A glutamate perched on a loop just beyond three consecutive glycines was the most distinctive residue of the site on the target, a cupin domain-containing protein from Pseudomonadaceae. The binder was an antibody Fv. All structures and binding outcomes described here were computed, and none was measured.

Target sequence: MITYSSANKDDELVYIGSPESLGATTLSETEIKLYARLDLGGGEAPLTTGLFEVTKGRFRFTYPFSELATLIEGEIEITDESGNSVTYEGGDGRSWFIRKGATVIWDVKSEKARKSFFSATTDI

Starting design: VH: QVQLQESGPGLVKPSETLSLTCTVSGGPIKDQIWSWIRQPPGKGLEWIGYILDDEPIGYNPSLKSRVTISVDTAKNQFSLNLNSVTAADTAVYYCARANQRYRSNSLFIYGMAVWGQGTPVTVSS VL: DIVMTQSPLSLPVTPGEPASMSCRSSQSLLDSSGSNYLDWYLQKPGQSPQLLIYLASKRASGVSDRFSGSGSGTNFTLKISRVEAEDVGVYYCMQNLRRSVTFGPGTKVDIK

Predicted structure:
């Protein structure tokens, strides 16, 4: 059993680049850095779980996978293609599901934000 | 088409620092994983490290205390510094680009498909 | 540290015939996804290494289908279905589990 909670807010993660390294587009002037740790899955695996962290800024991303995620720390706003926005705060127990192929804008309001996630590259 | 070219002095004195540069042409250096590898004369390949942007993301544990890898984005170059060299550091030094893929909220490395031609370095008094 | 071994260290071959070589790791290279983090490289005489196989069994772009990789965990095999003169060189296996890299000692392939 793998447990995710606010206790993971300071776990060590590995640098994975900028939004451009994952095919996203940075929309703000500040440099955005991404960090991750996989706890299950990897490589060509269709299903994965782990932690992901992003620093302050805005970027646009088209998801090449479906994702169920919960914010552990920080404050983000996610805006979908219809212009609907939702603000998430770490530790409030709120989660999002974003379907493979969806384009969203992430707006990271805090100095950093960290999510736990389950993702699938297969069609659902 | 991305091409890599190593450059630097071919002869370094013991106890000094070996400094090499890899010039990247035909593609950007940012958002890519770069590597240094070496091959002592008549021996196999030895990995030195990986760097992504300006952050090293792995070093060979046996070399970690002496190695620095860095990137100069303005020049489209990345570099190797190896401190306190001995005759054991005599080798051909290669730079390479790792294959990478973003999947499932993480970045994966799977092979090194693009290599420089290599530059021989001799450590001798 | 993951130790890689290869056998044989020297492999004389005859053009037109199959060839096979093995690679063994001191730890499993299989991650929780079922992927094996094992590459094969060929270094032809006087050349830089070239990638042949990644993730144990996937051929790199432009690599002949005469080359195939197989195996899982700690035991891996590279096969050449029909050896050609251009296949001469040293074949290295390489593990890349958890952003740490170790090469095997190489199998030197020569024409008999």
């Amino acid at each position: 059993m793998i447990t995710y909670s606010s206790a993971n807010k300071d776990d060590e993660l590995v640098y994975i680049g900028s939004p451009e390294s994952l095919g996203a587009t940075t929309l703000s002037e500040t440099e955005i850095k991404l960090y991750a740790r996989l706890d299950l899955g990897g490589g060509e695996a269709p299903l994965t779980t782990g932690l992901f962290e992003v620093t302050k800024g805005r970027f646009r991303f088209t998801y090449p996978f479906s994702e169920l995620a919960t914010l552990i720390e920080g404050e983000i706003e996610i805006t979908d293609e219809s212009g609907n926005s939702v603000t998430y705060e770490g530790g409030d127990g709120r989660s999002w599901f974003i379907r493979k192929g969806a384009t969203v804008i992430w707006d990271v309001k805090s100095e950093k934000a960290r999510k736990s996630f389950f993702s699938a590259t297969t069609d659902i | 088409q991305v091409q890599l070219q190593e450059s630097g002095p071919g002869l370094v004195k013991p106890s000094e620092t070996l400094s090499l540069t890899c010039t990247v042409s035909g593609g950007p250096i940012k958002d890519q994983i770069w590597s240094w590898i070496r091959q002592p004369p008549g021996k196999g390949l030895e990995w030195i490290g990986y760097i992504l942007d300006d952050e090293p993301i792995g070093y060979n544990p046996s070399l970690k205390s002496r190695v620095t890898i860095s990137v100069d984005t303005a020049k489209n170059q990345f570099s190797l510094n190896l401190n306190s060299v001995t005759a054991a550091d005599t080798a051909v030094y290669y730079c390479a680009r790792a294959n990478q893929r973003y999947r499932s909220n993480s970045l994966f490395i799977y092979g090194m498909a693009v290599w420089g031609q290599g530059t021989p370095v001799t450590v001798s008094s | 540290d993951i130790v890689m071994t290869q056998s044989p260290l020297s492999l004389p071959v005859t053009p037109g015939e199959p060839a096979s070589m093995s690679c063994r790791s001191s730890q499993s290279l299989l991650d929780s996804s079922g992927s094996n983090y094992l590459d094969w490289y060929l270094q032809k005489p006087g050349q830089s290494p070239q990638l042949l196989i990644y993730l144990a069994s996937k051929r790199a772009s432009g690599v002949s289908d005469r080359f195939s990789g197989s195996g899982s965990g700690t035991n891996f095999t590279l096969k050449i279905s029909r050896v050609e003169a251009e296949d001469v060189g040293v074949y290295y296996c390489m593990q890349n589990l958890r952003r740490s890299v170790t090469f095997g000692p190489g199998t030197k392939v020569d024409i008999k």

Binder residues carry the prefix H: (heavy) or L: (light) and are numbered sequentially along each chain; target residues have no prefix. Initially, CDR-H3 stretched from that glutamate, E44, to a pocket lined by F52, F65 and F117. CDR-H2 covered Y15, and CDR-L1 lay along the glycine loop.

## Variant 1

The predicted binding outlook for H:R101K + H:N105Q + L:S35T was positive relative to the start, and this became the working design. The lysine preserved the salt bridge to E44. The longer glutamine, like asparagine, sat among the pocket's phenylalanines and hydrogen-bonded to E67 and K115, while L:T35 remained peripheral. Nearby, H:Y102 gained a hydrogen bond to the I16 backbone, although H:D31 lost its bond to S18. No single replacement could be credited.

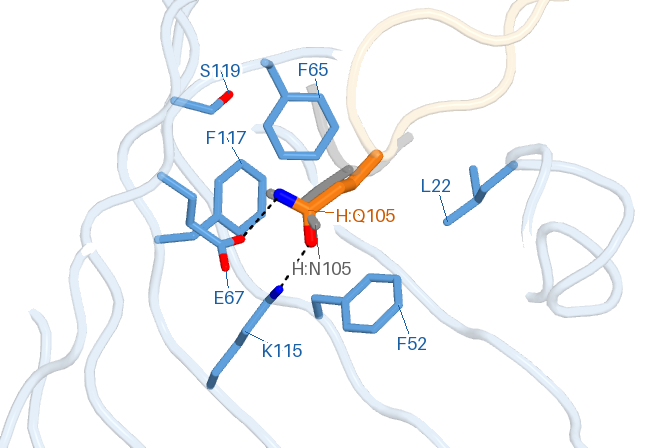
H:N105Q is shown among F52, F65, E67, K115 and F117, with the old side chain gray, the new one orange and target residues blue. The close-ups each come from a single predicted structure, whose polar contacts are dashed; some don't hold up in repeat predictions, and the text doesn't count them.

## Variant 2

The computed effect of H:K101R on binding was neutral, and lysine was retained. Both residues formed a salt bridge from CDR-H3 to E44, suggesting that either cation served.

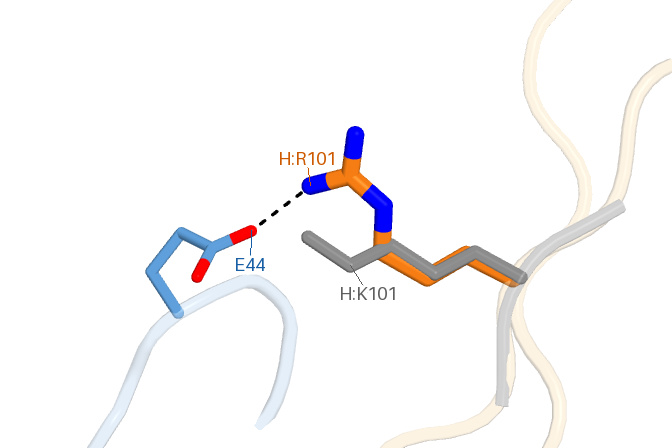
H:K101R is shown beside E44.

## Variant 3

Against the target, H:R103L + H:Q105V + L:T35Y was predicted to perform worse than the working design. Leucine traded the arginine's salt bridge to E44 and hydrogen bond to T121 for packing. Valine still met F52 and F117 but could not bond to E67 or K115, a plausible cost in a pocket containing charged groups. L:Y35 gained a hydrogen bond to E44, yet the combination was discarded.

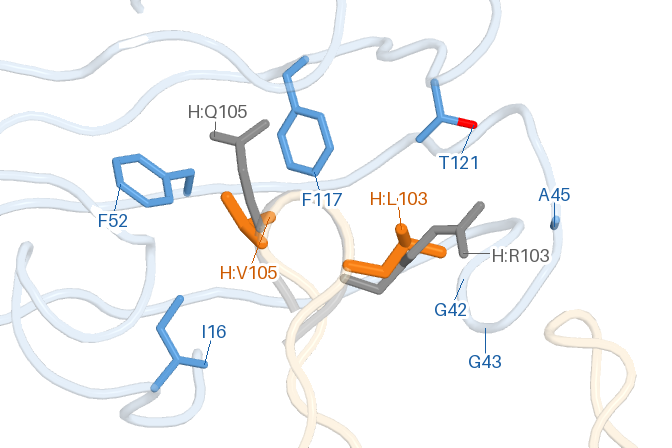
H:Q105V and H:R103L are shown with G43, F52, F117 and T121.

## Variant 4

In modelled binding, H:R103H outperformed the working design and was carried forward. Histidine gave up the E44 salt bridge and T121 hydrogen bond, instead resting against G43, E44 and T121 and bonding to the A45 backbone. A compact polar ring apparently suited this loop better than a long cation.

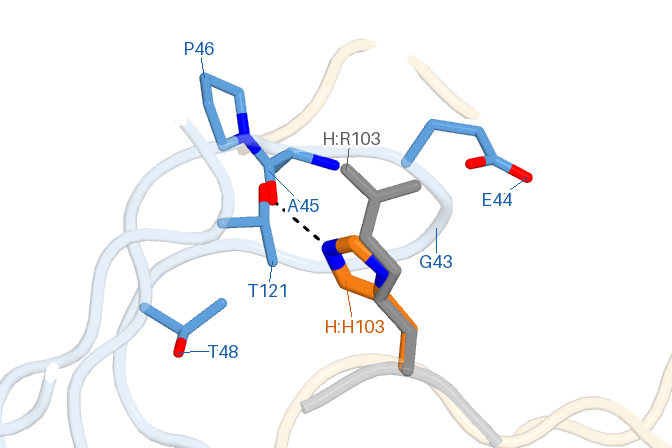
H:R103H is shown with G43, E44, A45 and T121.

## Variant 5

For H:Q105N, the predicted outlook was neutral, so glutamine stayed. Asparagine kept the same pocket partners and added a hydrogen bond to S119, while H:S104 lost its own bond to that serine. The pocket seemed to accept an amide of either length.

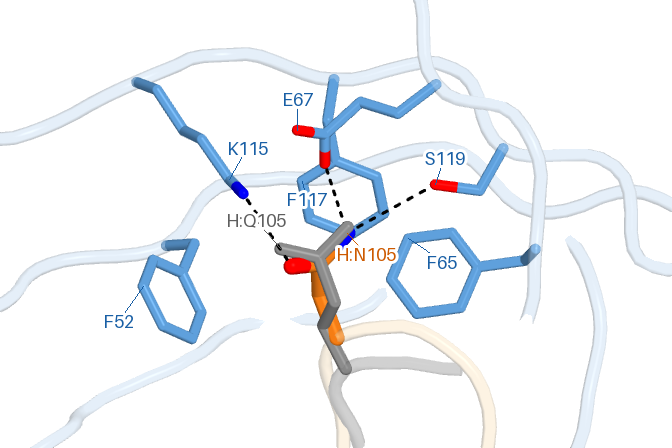
H:Q105N is shown with F52, F65, E67, K115, F117 and S119.

## Variant 6

H:Y102R + H:F108K + L:R99K had a strongly unfavorable effect on predicted binding. H:R102 preserved the bond to the I16 backbone and added one to S21, but lacked the tyrosine's packing against I16 and L22. H:K108 abandoned the phenylalanine's contacts with L38 and G42. These losses probably outweighed the new salt bridge between L:K99, in CDR-L3, and E12.

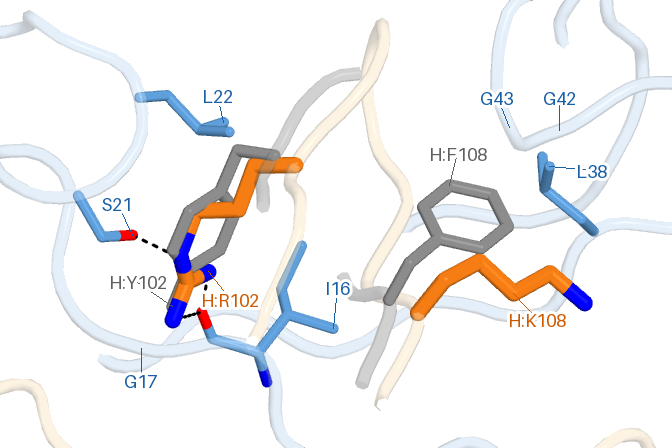
H:Y102R and H:F108K are shown with I16, S21, L22, L38 and G42.

## Variant 7

The H:D31E form was expected to bind on a par with the working design and was not adopted. This CDR-H1 aspartate only grazed S18 and S21, and glutamate found no lasting partner, so little seemed at stake.

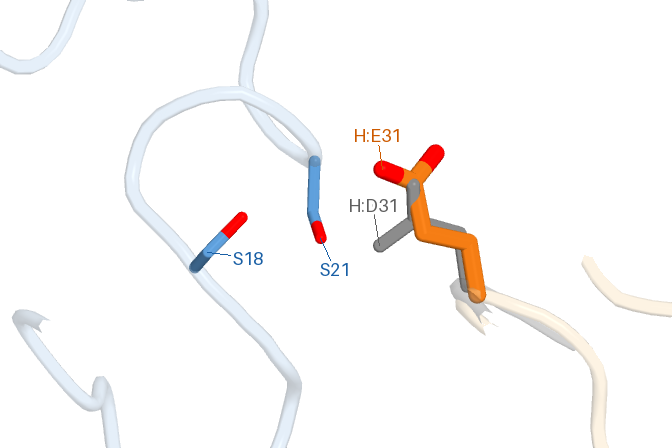
H:D31E is shown near S18 and S21.

## Variant 8

H:K101R + H:Y102D + L:D31L underperformed the working design by a wide margin in computed binding. Aspartate forfeited the tyrosine's hold on I16 and L22, H:R101 scarcely reached E44, and H:H103 lost its bond to A45. L:L31 made no stable contact where aspartate had brushed the glycine loop. Because the exchange at H:101 had earlier been neutral, suspicion fell on the missing tyrosine, although its share was not isolated.

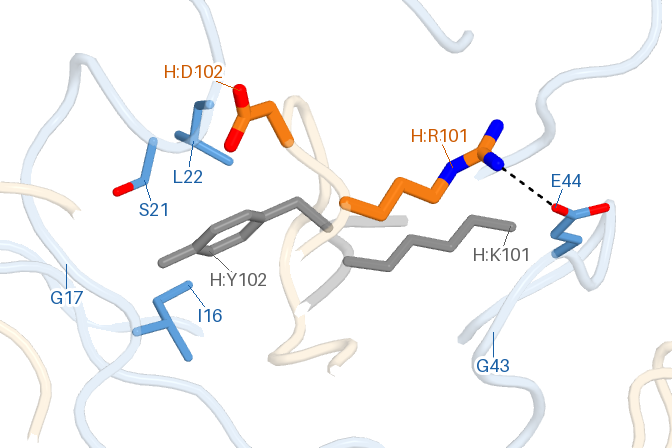
H:Y102D and H:K101R are shown with I16, S21, L22 and E44.

## Variant 9

The modelled binding outlook for H:F108H was neutral, and phenylalanine remained. Histidine stayed against G42 while losing L38, which suggested that a flat ring beside the glycine loop sufficed even when polar.

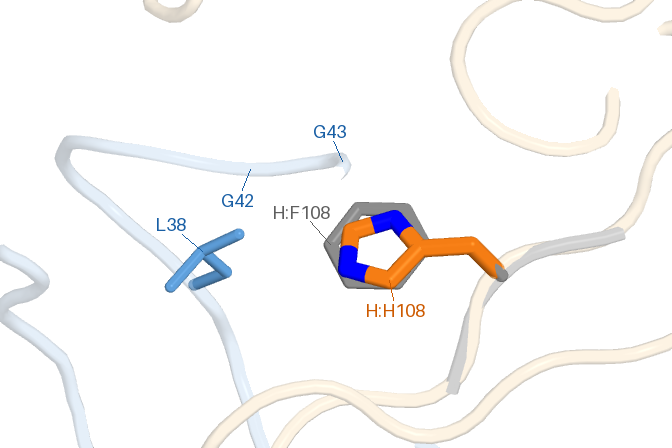
H:F108H is shown with L38, G42 and G43.

## Variant 10

The predicted effect of H:L52Y on binding was unfavorable. Tyrosine retained this CDR-H2 leucine's contacts with Y15 and I16, reached G17 and hydrogen-bonded to S21. These added contacts did not explain the decline.

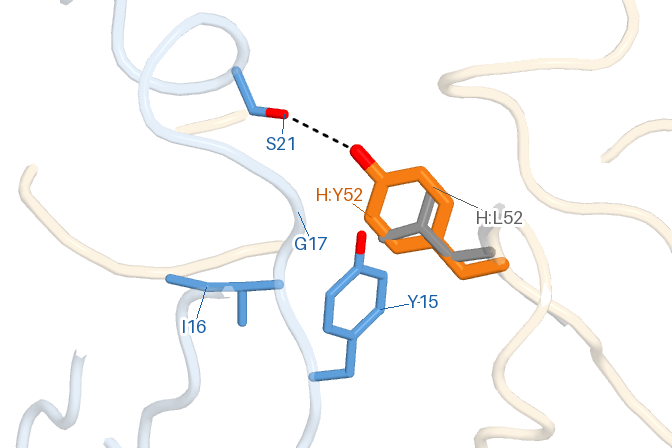
H:L52Y is shown with Y15, I16, G17 and S21.

## Variant 11

Against the target, H:Y102E was predicted to fare worse than the working design. Glutamate still touched L22 but lost the bond to the I16 backbone and the packing against I16 and S21. A flexible, charged side chain was probably a poor substitute for a broad ring on this partly nonpolar surface.

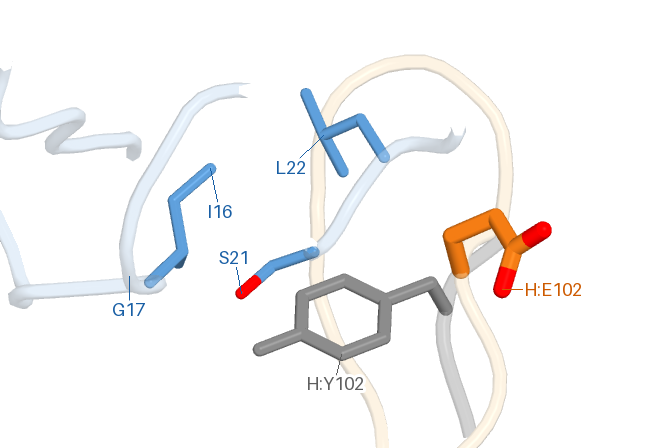
H:Y102E is shown with I16, S21 and L22.

## Variant 12

The modelled binding of H:E55D + H:H103Y + H:S106P fell far below that of the working design. The shorter H:D55 kept Y15 but lost the K33 salt bridge and Y35 hydrogen bond. H:Y103 left the glycine loop to lie against F65 and T121, and H:P106 added A36 to the existing L38 contact. The binder also shifted, losing the salt bridges from H:D54 to K33 and H:K101 to E44. The shorter acid, larger ring or stiffer backbone could each have contributed.

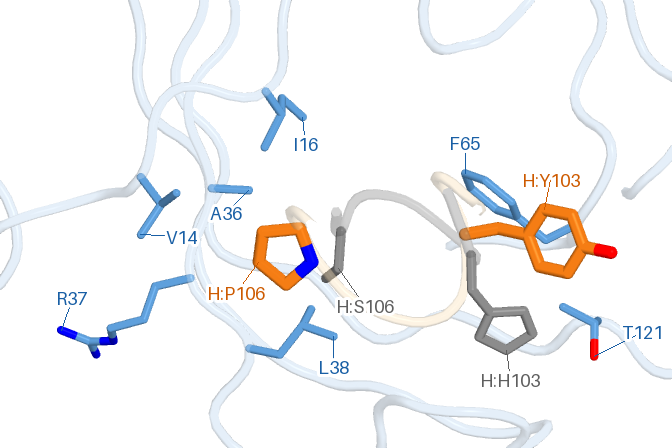
H:H103Y and H:S106P are shown with A36, L38, F65 and T121.

## Variant 13

L:S33G had a positive predicted binding outlook and entered the working design. Glycine surrendered the serine's bond to the G42 backbone and only skimmed G41 and A45. However, H:K101 gained a hydrogen bond to the G43 backbone, H:Q105 gained one to S119, and L:K58 in CDR-L2 formed a salt bridge with E44. Removing the side chain may have let the surrounding loops settle more favorably.

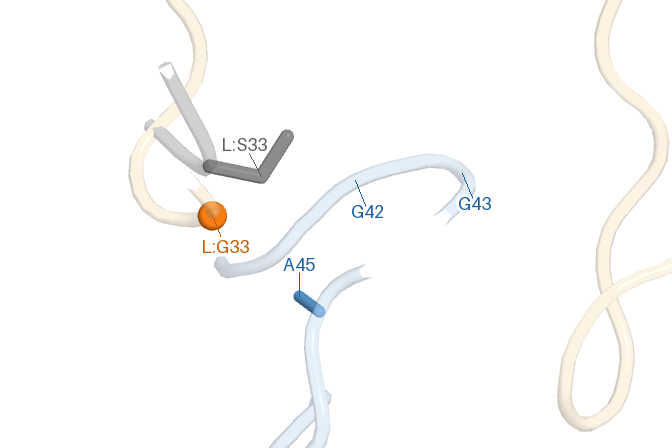
L:S33G is shown beside G42, G43 and A45.

## Variant 14

For H:Y102T, the computed effect on binding was unfavorable. Threonine touched L22 and bonded to the S21 backbone but no longer reached I16, and both H:K101 and H:H103 lost bonds to the G43 backbone. The tyrosine may therefore have helped to position its neighbors as well.

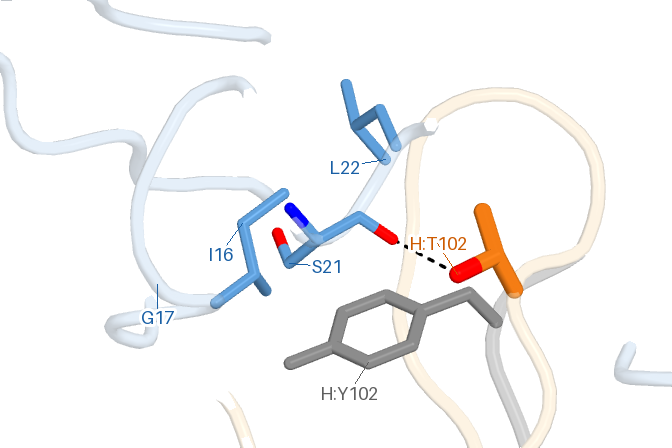
H:Y102T is shown with I16, S21 and L22.

## Variant 15

The H:D53N + H:E55I + H:F108K form was expected to bind less well than the working design. Asparagine kept the hydrogen bond to Y15 but not the packing. Isoleucine lay against Y15 and K33 without the glutamate's bonds to K33 and Y35, and lysine again relinquished L38 and G42. Losses in either CDR-H2 or CDR-H3 could have been responsible.

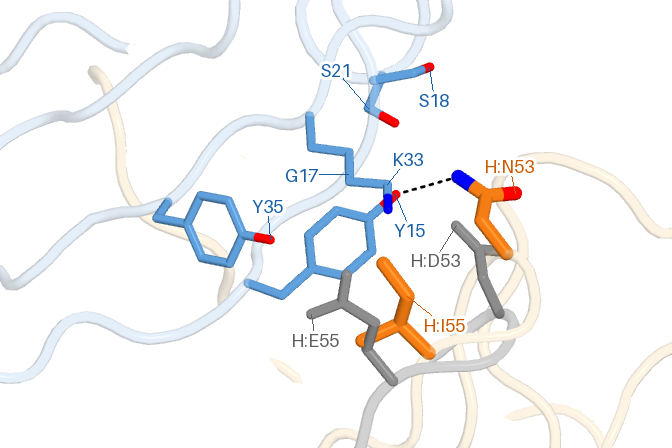
H:E55I and H:D53N are shown with Y15, K33 and Y35.

## The resulting design

The best design overall was variant 13, which carried H:R101K + H:R103H + H:N105Q + L:S33G + L:S35T. It was predicted to bind far better than the start, with a confidently modelled interface.

Final sequence: VH: QVQLQESGPGLVKPSETLSLTCTVSGGPIKDQIWSWIRQPPGKGLEWIGYILDDEPIGYNPSLKSRVTISVDTAKNQFSLNLNSVTAADTAVYYCARANQKYHSQSLFIYGMAVWGQGTPVTVSS VL: DIVMTQSPLSLPVTPGEPASMSCRSSQSLLDSGGTNYLDWYLQKPGQSPQLLIYLASKRASGVSDRFSGSGSGTNFTLKISRVEAEDVGVYYCMQNLRRSVTFGPGTKVDIK

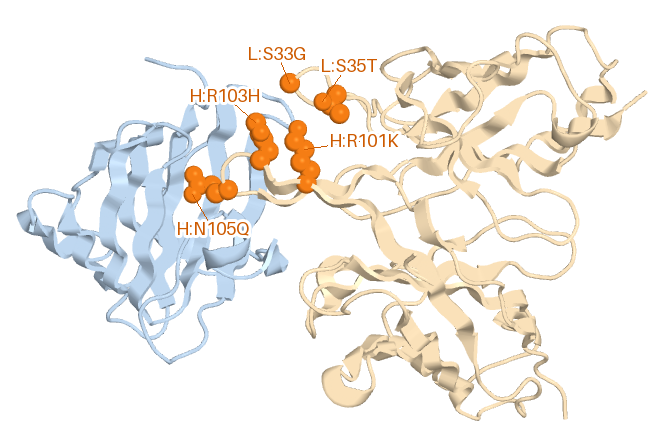
The final complex is shown with the target pale blue, the binder pale orange and side chains differing from the start as orange spheres.

The predictions favored an interface carried by CDR-H3. At H:102 they preferred tyrosine, spanning I16, S21 and L22; at H:103, histidine against the glycine loop; and at H:105, either amide, able to bond to E67 and K115 amid the phenylalanines. Lysine or arginine served at H:101, and phenylalanine or histidine at H:108. Around this core, glycine was preferred to serine at L:33 and leucine to tyrosine at H:52, while H:D53 engaged Y15 and H:E55 reached K33 and Y35.

The clearest change to avoid was replacing H:Y102, since glutamate and threonine each lowered predicted binding alone, and arginine and aspartate appeared in much poorer combinations. The evidence against valine at H:105, lysine at H:108, proline at H:106, leucine or tyrosine at H:103, and a shorter or nonpolar residue at H:55 came only from combined replacements and was correspondingly less certain.